The surface this binder covers on PRELI domain-containing protein 2-like isoform X1, from Ptychodera flava, is largely hydrophobic, with aromatic and aliphatic side chains supplied by strands, helices and loops.

Target sequence: MAIDVCISHVFKHPVELIVTTHLNKYPNEKEKMVRSVETVEQSIDDSTGVVYLKRIATCANIFPSILRQFRVMQISDILLEEEAWIDHNQRMMKIRSRNITWSNYAKGWEESVFKPHKHNCDWTMIEQKGGVNFCSLGPFSKILEVFTRGFVERAVKKSLRVMDELLEEKVKGQ

The starting minibinder, with 67 residues and three helices: MMALKFIHEALRFTIVLAPLLRKLQKSKKNKDDKKIKRIRKEFREAFKFFGIPDEDFEDFMKEVFKN

Here is the predicted structure of the unmutated complex.
């Protein structure tokens, strides 16, 4: 069973500000579930100048006790992986994210592309794709897909609002 | 990690619902109405925890009991 979401958004800020805000946004008070983010690889492509970063996020896995009846809900931390390609010459960033924790049960993924807005080079367009592929869900796959899709769409919209707020805070401080 | 939060939350939601659905399927097969009522409460608490409105919970339960 697979869930795919595709969302576009416009940030009224230049790509360069989006990139630095994204790379430096954790820890932040708006996303307390993200405990830490660590860069574990970085390199530069000699021919293009594209910067590659691989980062590992450690996220809290907290449930109320009534919901912790199964062992998989009792894991304290979830590890997520992000890869980023930053092209300063083309003024673009691409990111891919996936879960490390629980990859035997479900494979979550994201791909996001940031580029200058077609009509205003001081604005940034993001095209964001993401999904979840569930392992061994049997007859419940369709029901879970329907209700998880709506949840994912709402969560992505909230994440975009948080980014807008962080960008506004950064601009005010300058 | 723009969408990283939705990956994390979608996984958490799924990890809660999948075993509850299996538990419900077994109880429906056994026609154990007392256990079905208890499992419905567990779904209710899960949807509440993830901030999902009451009408969406009712729609979900209606879909689950169709087949």
């Amino acid at each position: 069973m697979a869930i795919d979401v595709c969302i576009s958004h416009v940030f009224k800020h230049p790509v360069e500000l989006i990139v630095t805000t994204h790379l430096n946004k954790y820890p932040n008070e708006k996303e307390k579930m993200v405990r830490s983010v660590e860069t574990v690889e970085q390199s530069i492509d000699d021919s293009t100048g594209v910067v590659y970063l691989k980062r590992i996020a450690t996220c809290a896995n907290i449930f109320p006790s009534i919901l912790r009846q199964f062992r998989v809900m009792q894991i304290s931390d979830i590890l997520l992986e992000e890869e980023a390609w930053i092209d300063h010459n083309q003024r673009m960033m691409k990111i891919r994210s996936r879960n490390i924790t629980w990859s035997n049960y479900a494979k979550g993924w994201e791909e996001s592309v940031f580029k200058p807005h077609k009509h205003n080079c001081d604005w940034t367009m993001i095209e964001q794709k993401g999904g979840v592929n569930f392992c061994s869900l049997g007859p419940f796959s369709k029901i879970l897909e329907v209700f998880t899709r709506g949840f994912v769409e709402r969560a992505v919209k909230k994440s975009l609002r948080v980014m807008d707020e962080l960008l506004e805070e950064k601009v005010k401080g300058q | 990690m723009m969408a990283l939060k939705f990956i994390h939350e979608a996984l958490r939601f799924t990890i809660v619902l999948a075993p509850l659905l299996r538990k419900l399927q077994k109880s429906k097969k056994n026609k154990d109405d007392k256990k079905i009522k208890r499992i419905r409460k567990e779904f209710r608490e899960a949807f509440k925890f993830f901030g999902i409105p009451d009408e969406d919970f009712e729609d979900f339960m209606k879909e689950v009991f169709k087949n």

The binder's first helix makes most of the contacts, while its second meets the target around Phe63 and its third around Phe147. All structures and outcomes here are computed, with each effect judged from a predicted interface and nothing measured in a lab. Each design modifies the current lead, initially the starting sequence, and substitutions carry forward only when the design improves on it.

E9G with D59R leaves predicted affinity about the same. Binder Glu9 rests against target Phe151 and binder Asp59 against target Phe147, whereas their replacements only graze those rings. Neither acid seems to contribute much to this nonpolar patch.

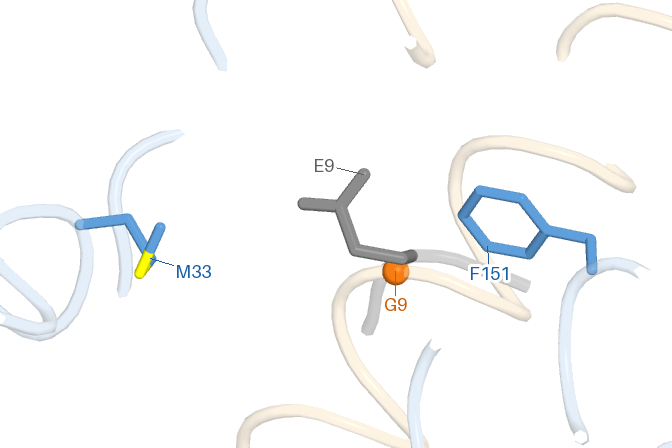
E9G is shown near target Met33 and Phe151, with the old side chain gray, the new one orange and target residues blue. Each close-up shows one of several predicted models, with close polar atoms joined by dashes; some don't hold up in repeat predictions, and the text doesn't count them.

E9R with L21F is predicted to be harmless, but brings no gain. The arginine keeps the contact with target Phe151, and the phenylalanine meets target Phe140 and Leu144 as the leucine does. Binder position 9 thus appears to tolerate either charge, or no side chain at all.

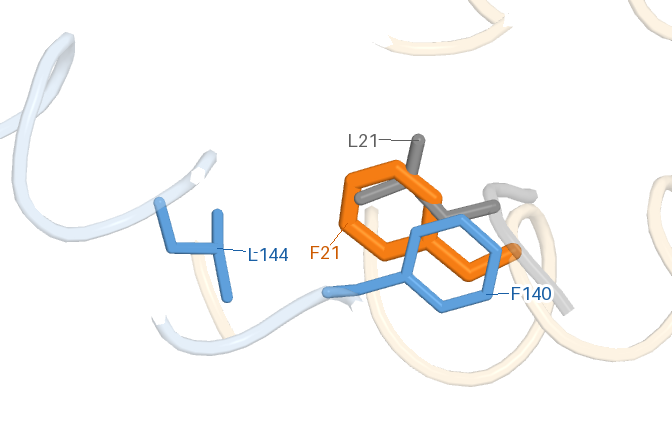
L21F is shown with target Phe140 and Leu144.

F6L with R12T gives a poorer predicted binder. In the current lead, binder Phe6 lies against target Val152, Ala155 and Val156, while binder Arg12 hydrogen-bonds to target Asn61 and the backbone of Ile62. The variant cannot be placed reliably on the target, so its contacts offer no explanation.

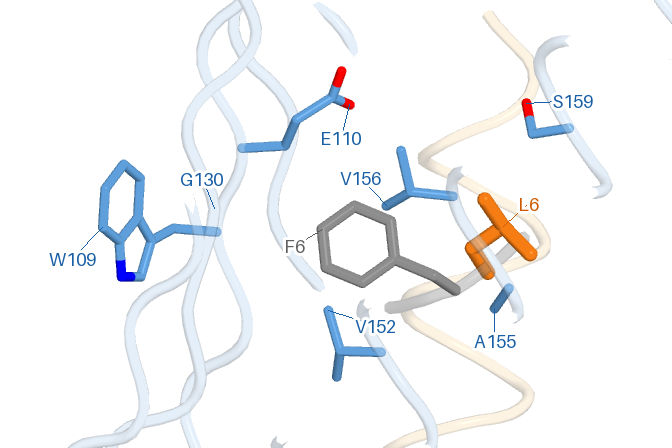
F6L is shown with target Val152, Ala155 and Val156.

With I7F and P19L, predicted affinity is higher, and this design becomes the current lead. Binder Phe7 keeps the isoleucine's contacts with target Gly108 and Trp109 and trades Ser97 for Leu80 and Arg98. Binder Leu19 keeps target Phe70 but loses Met73. The ring may cover the strands better, and removing a proline may steady the helix, but this design cannot separate the two.

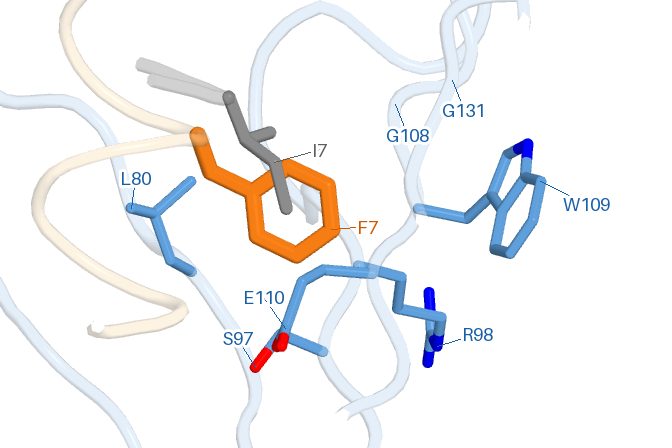
I7F is shown with target Leu80, Arg98, Gly108 and Trp109.

M1G with A18M is predicted to be helpful, and both carry forward. At binder position 1, methionine and glycine alike only brush the target. Binder Ala18 touches just target Leu144, whereas methionine also reaches Tyr105 and Leu137. Filling that hydrophobic space is a plausible source of the gain, although it is not tested alone.

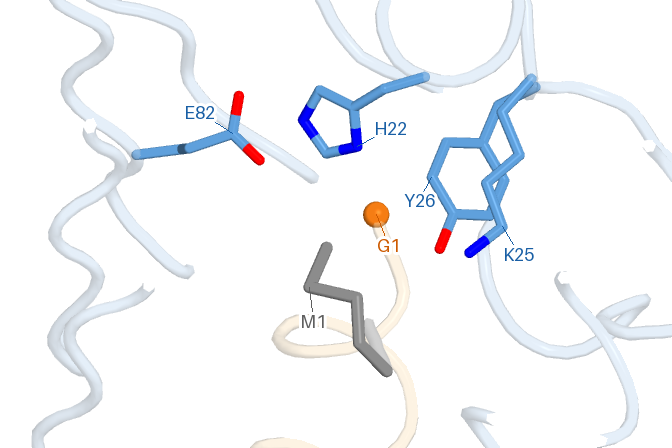
M1G is shown near target His22, Lys25 and Glu82, with the old binder laid onto the new pose.

Predicted affinity is lower with A10L and F49L. Binder Leu10 meets target Val132, Phe151 and Val152, more than alanine manages, while binder Leu49 keeps target Phe63 and Pro64 but loses Leu67. Either crowding at position 10 or the missing ring at 49 could be responsible; added contact is no guarantee of improvement.

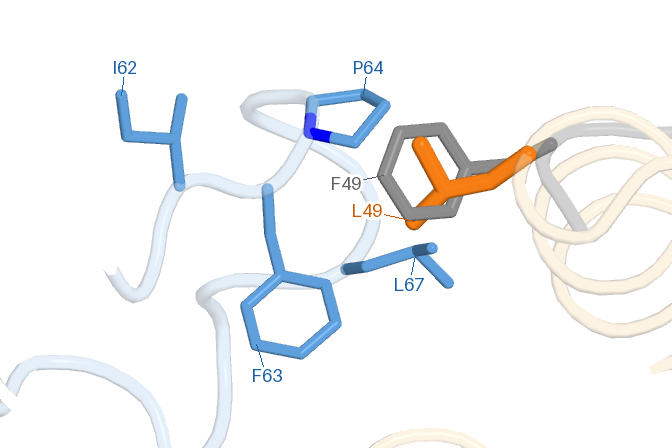
F49L is shown with target Phe63, Pro64 and Leu67.

L11H with F49I is predicted to be harmful. Binder His11 retains the leucine's contacts with target Asn99 and Trp102 and adds hydrogen bonds to Asn99 and the Ala106 backbone. Binder Ile49 gains target Ile66 but gives up Phe63 and Leu67, and binder Arg12 and Val16 also lose target Phe63. The new bonds may not repay the cost of burying a polar ring, or the loosened hydrophobic cluster may matter more.

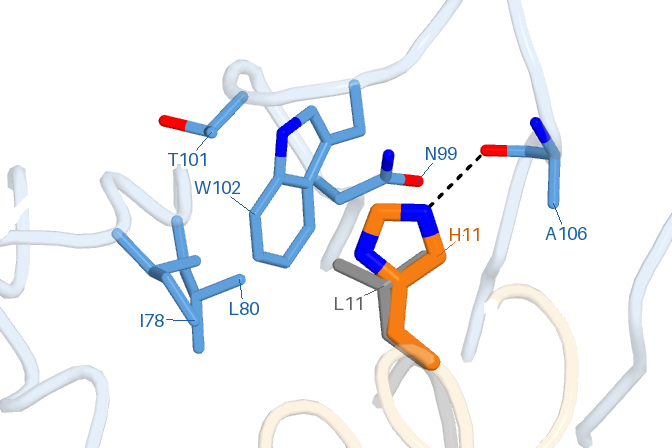
L11H is shown with target Asn99, Trp102 and Ala106.

The design carrying I15T and R22L is a poorer predicted binder. Binder Thr15 touches the same target residues as isoleucine, Met73, Trp102 and Tyr105, but offers them less nonpolar surface and a hydroxyl. Binder Leu22 hardly reaches target Leu137, which the longer arginine lies against. Either change could account for the decline.

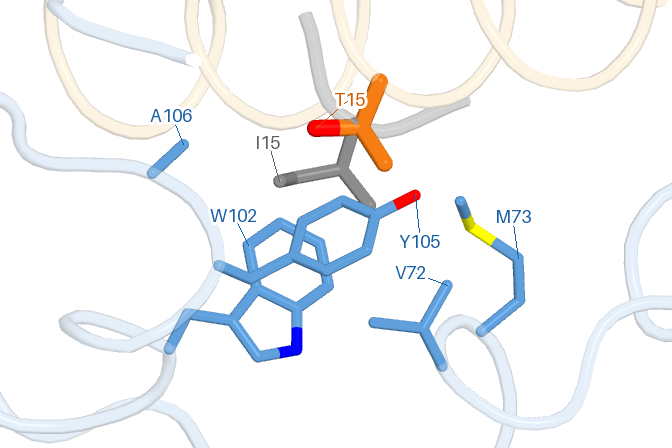
I15T is shown with target Met73, Trp102 and Tyr105.

D56W alone leaves predicted affinity essentially unchanged. Binder Asp56 forms a salt bridge with target Arg154, whereas tryptophan leans on that arginine and Gly150. The backbone of binder Gly51 also gains a hydrogen bond to the same arginine, so the new interactions may roughly offset the lost charge pair.

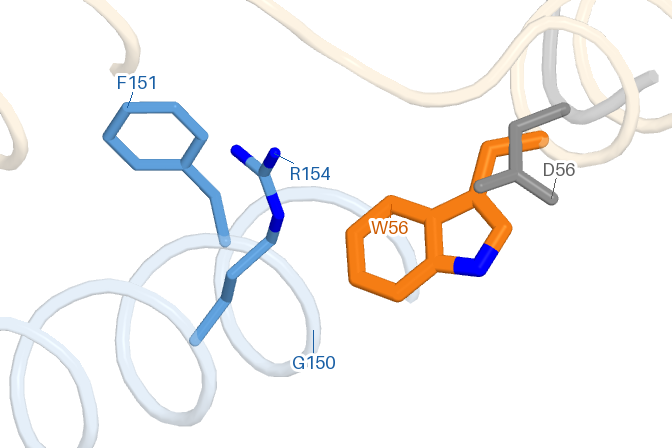
D56W is shown with target Gly150, Phe151 and Arg154.

With G1E and F50M, predicted affinity is much lower. Binder Glu1 adds a backbone hydrogen bond to target His22, which glycine only skims. Binder Phe50 contacts target Phe63 and Phe151, but methionine loses the first and scarcely meets the second. Binder Met18 and Leu24 also lose target Leu144 and Phe140, respectively. Removing a ring that bridges two target aromatics could explain the large drop, though the new charge may contribute.

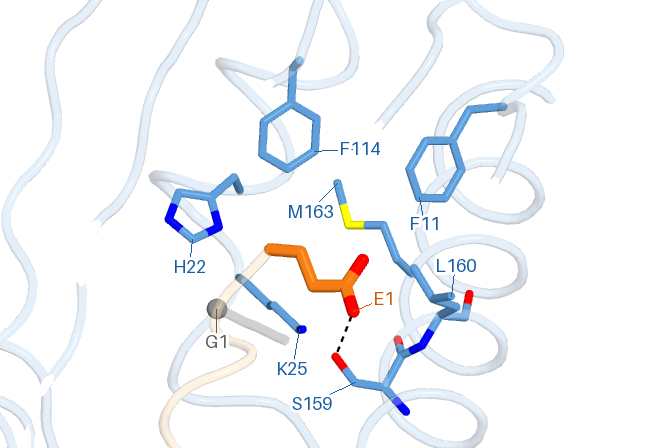
G1E is shown with target His22, Lys25 and Phe114.

F6A with L24W is predicted to be neutral. Binder Ala6 still touches target Ala155 and adds Val156, while binder Trp24 meets target Phe140 as leucine does. Unless the tryptophan masks a loss, position 6 does not need a large ring in this lead.

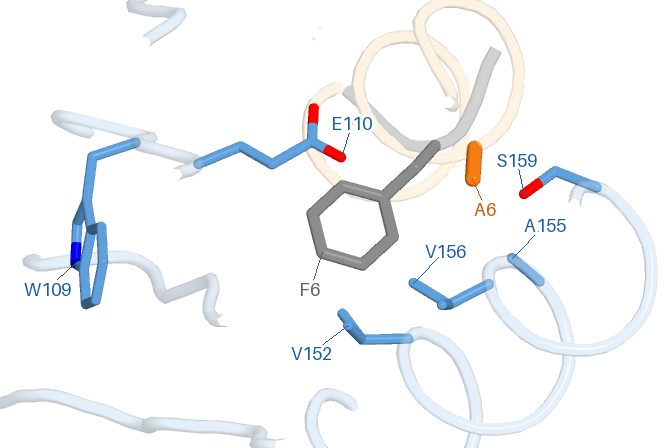
F6A is shown with target Ala155 and Val156.

E45W makes no appreciable difference to predicted affinity. Glutamate and tryptophan both contact only target Ile66, so the extra hydrophobic bulk apparently finds nothing more to cover.

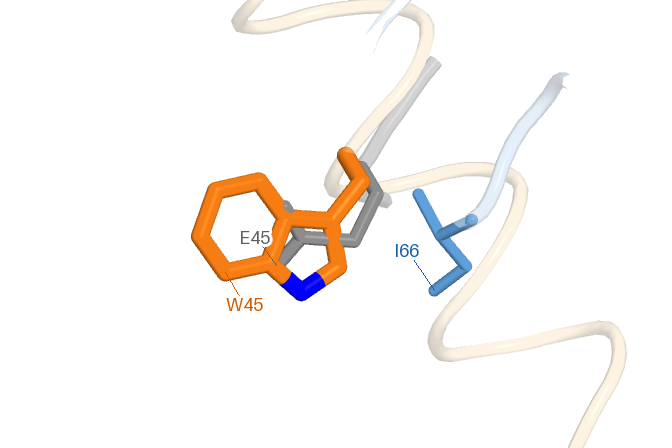
E45W is shown with target Ile66.

L17M with R22I yields a poorer predicted binder. Binder position 17 keeps target Leu144 and position 22 keeps target Leu137, so the direct contacts explain little, although neighbouring binder Met18 loses its hold on Leu144. Both designs that replace binder Arg22 fare worse, which hints that it is useful, but each includes a second substitution.

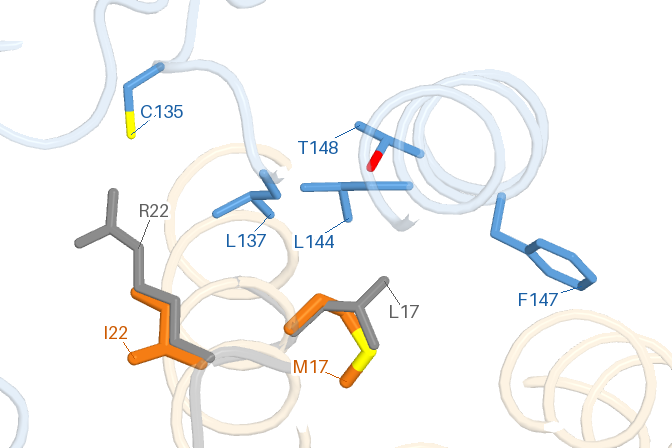
L17M and R22I are shown with target Leu137 and Leu144.

R12E on its own makes predicted affinity higher and joins the current lead. Binder Arg12 hydrogen-bonds to the backbone of target Ile62 and touches Phe63, Ile78 and Trp102; glutamate instead lies against target Met73 and Trp102. Further along, binder His8 loses target Cys59 and Ala60, while binder Gly1 and Ala3 gain backbone hydrogen bonds to target Ser112 and Ser159, respectively. No salt bridge appears, so the benefit may come from the helix settling differently around a shorter side chain. Length alone is an uncertain guide, given the poorer result of the pair containing R12T.

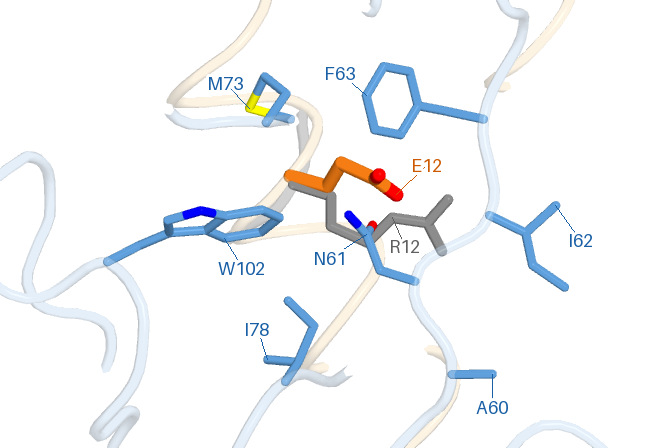
R12E is shown with target Ile62, Phe63, Met73 and Trp102.

F7I, which restores the starting residue, is predicted to be very harmful. In the current lead, binder Phe7 spans target Leu80, Ser97 to Asn99, and Gly108 to Glu110. Isoleucine retains only Ser97, Trp109 and Glu110, and the binder's first two residues lose backbone hydrogen bonds to target Ser112 and Glu110. This substitution isolates position 7, and suggests that a broad, flat ring fits over the strands, where the target's glycine leaves room, much better than a branched side chain.

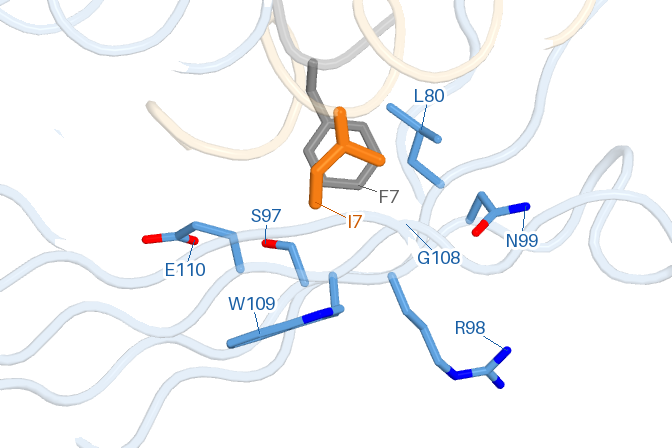
F7I is shown with target Leu80, Ser97, Gly108 and Trp109.

D56E with N67V gives a better predicted binder, and both are kept. In the lead being modified, binder Asp56 has no salt bridge and only grazes target Phe147; the longer glutamate rests on that ring and pairs with target Arg154. Binder Val67 meets target Pro139 and Phe140, where asparagine makes no lasting contact. Both changes make chemical sense, and neither can be credited alone.

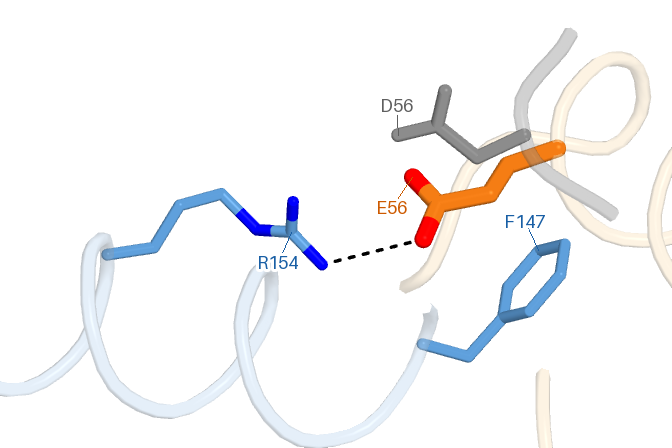
D56E is shown with target Phe147 and Arg154.

That design is the best overall, with a predicted affinity much higher than at the start and a confidently modelled interface. It carries M1G, I7F, R12E, A18M, P19L, D56E and N67V.

Final sequence: GMALKFFHEALEFTIVLMLLLRKLQKSKKNKDDKKIKRIRKEFREAFKFFGIPDEEFEDFMKEVFKV

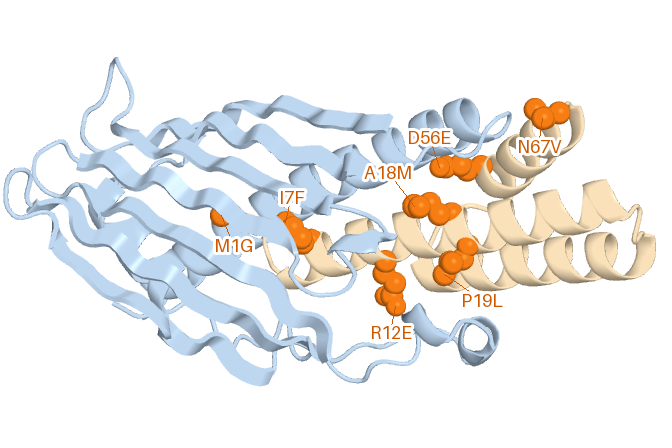
The final complex is shown with the target pale blue, the binder pale orange and the side chains that differ from the start as orange spheres.

For this target, the predictions favor a first helix with a long hydrophobic face. The firmest evidence is for phenylalanine over isoleucine at binder position 7, against the target's strands, and glutamate over arginine at 12, beside target Trp102. Paired substitutions give more tentative support to nonpolar residues at binder positions 11, 15 and 19, methionine at 18, small residues at 1 and 10, and arginine at 22. Beyond that helix, they favor phenylalanines at 49 and 50 near target Phe63 and Phe151, glutamate at 56 facing target Arg154, and valine at 67 beside target Phe140.

The predictions argue most directly against giving up the ring at binder position 7. With less certainty, they also discourage replacing the rings at 49 and 50, placing polar side chains at 11 or 15, or putting an acid at 1. Larger aromatics at 21, 24, 45 and 56 appear tolerated, but the designs carrying them bring no predicted gain.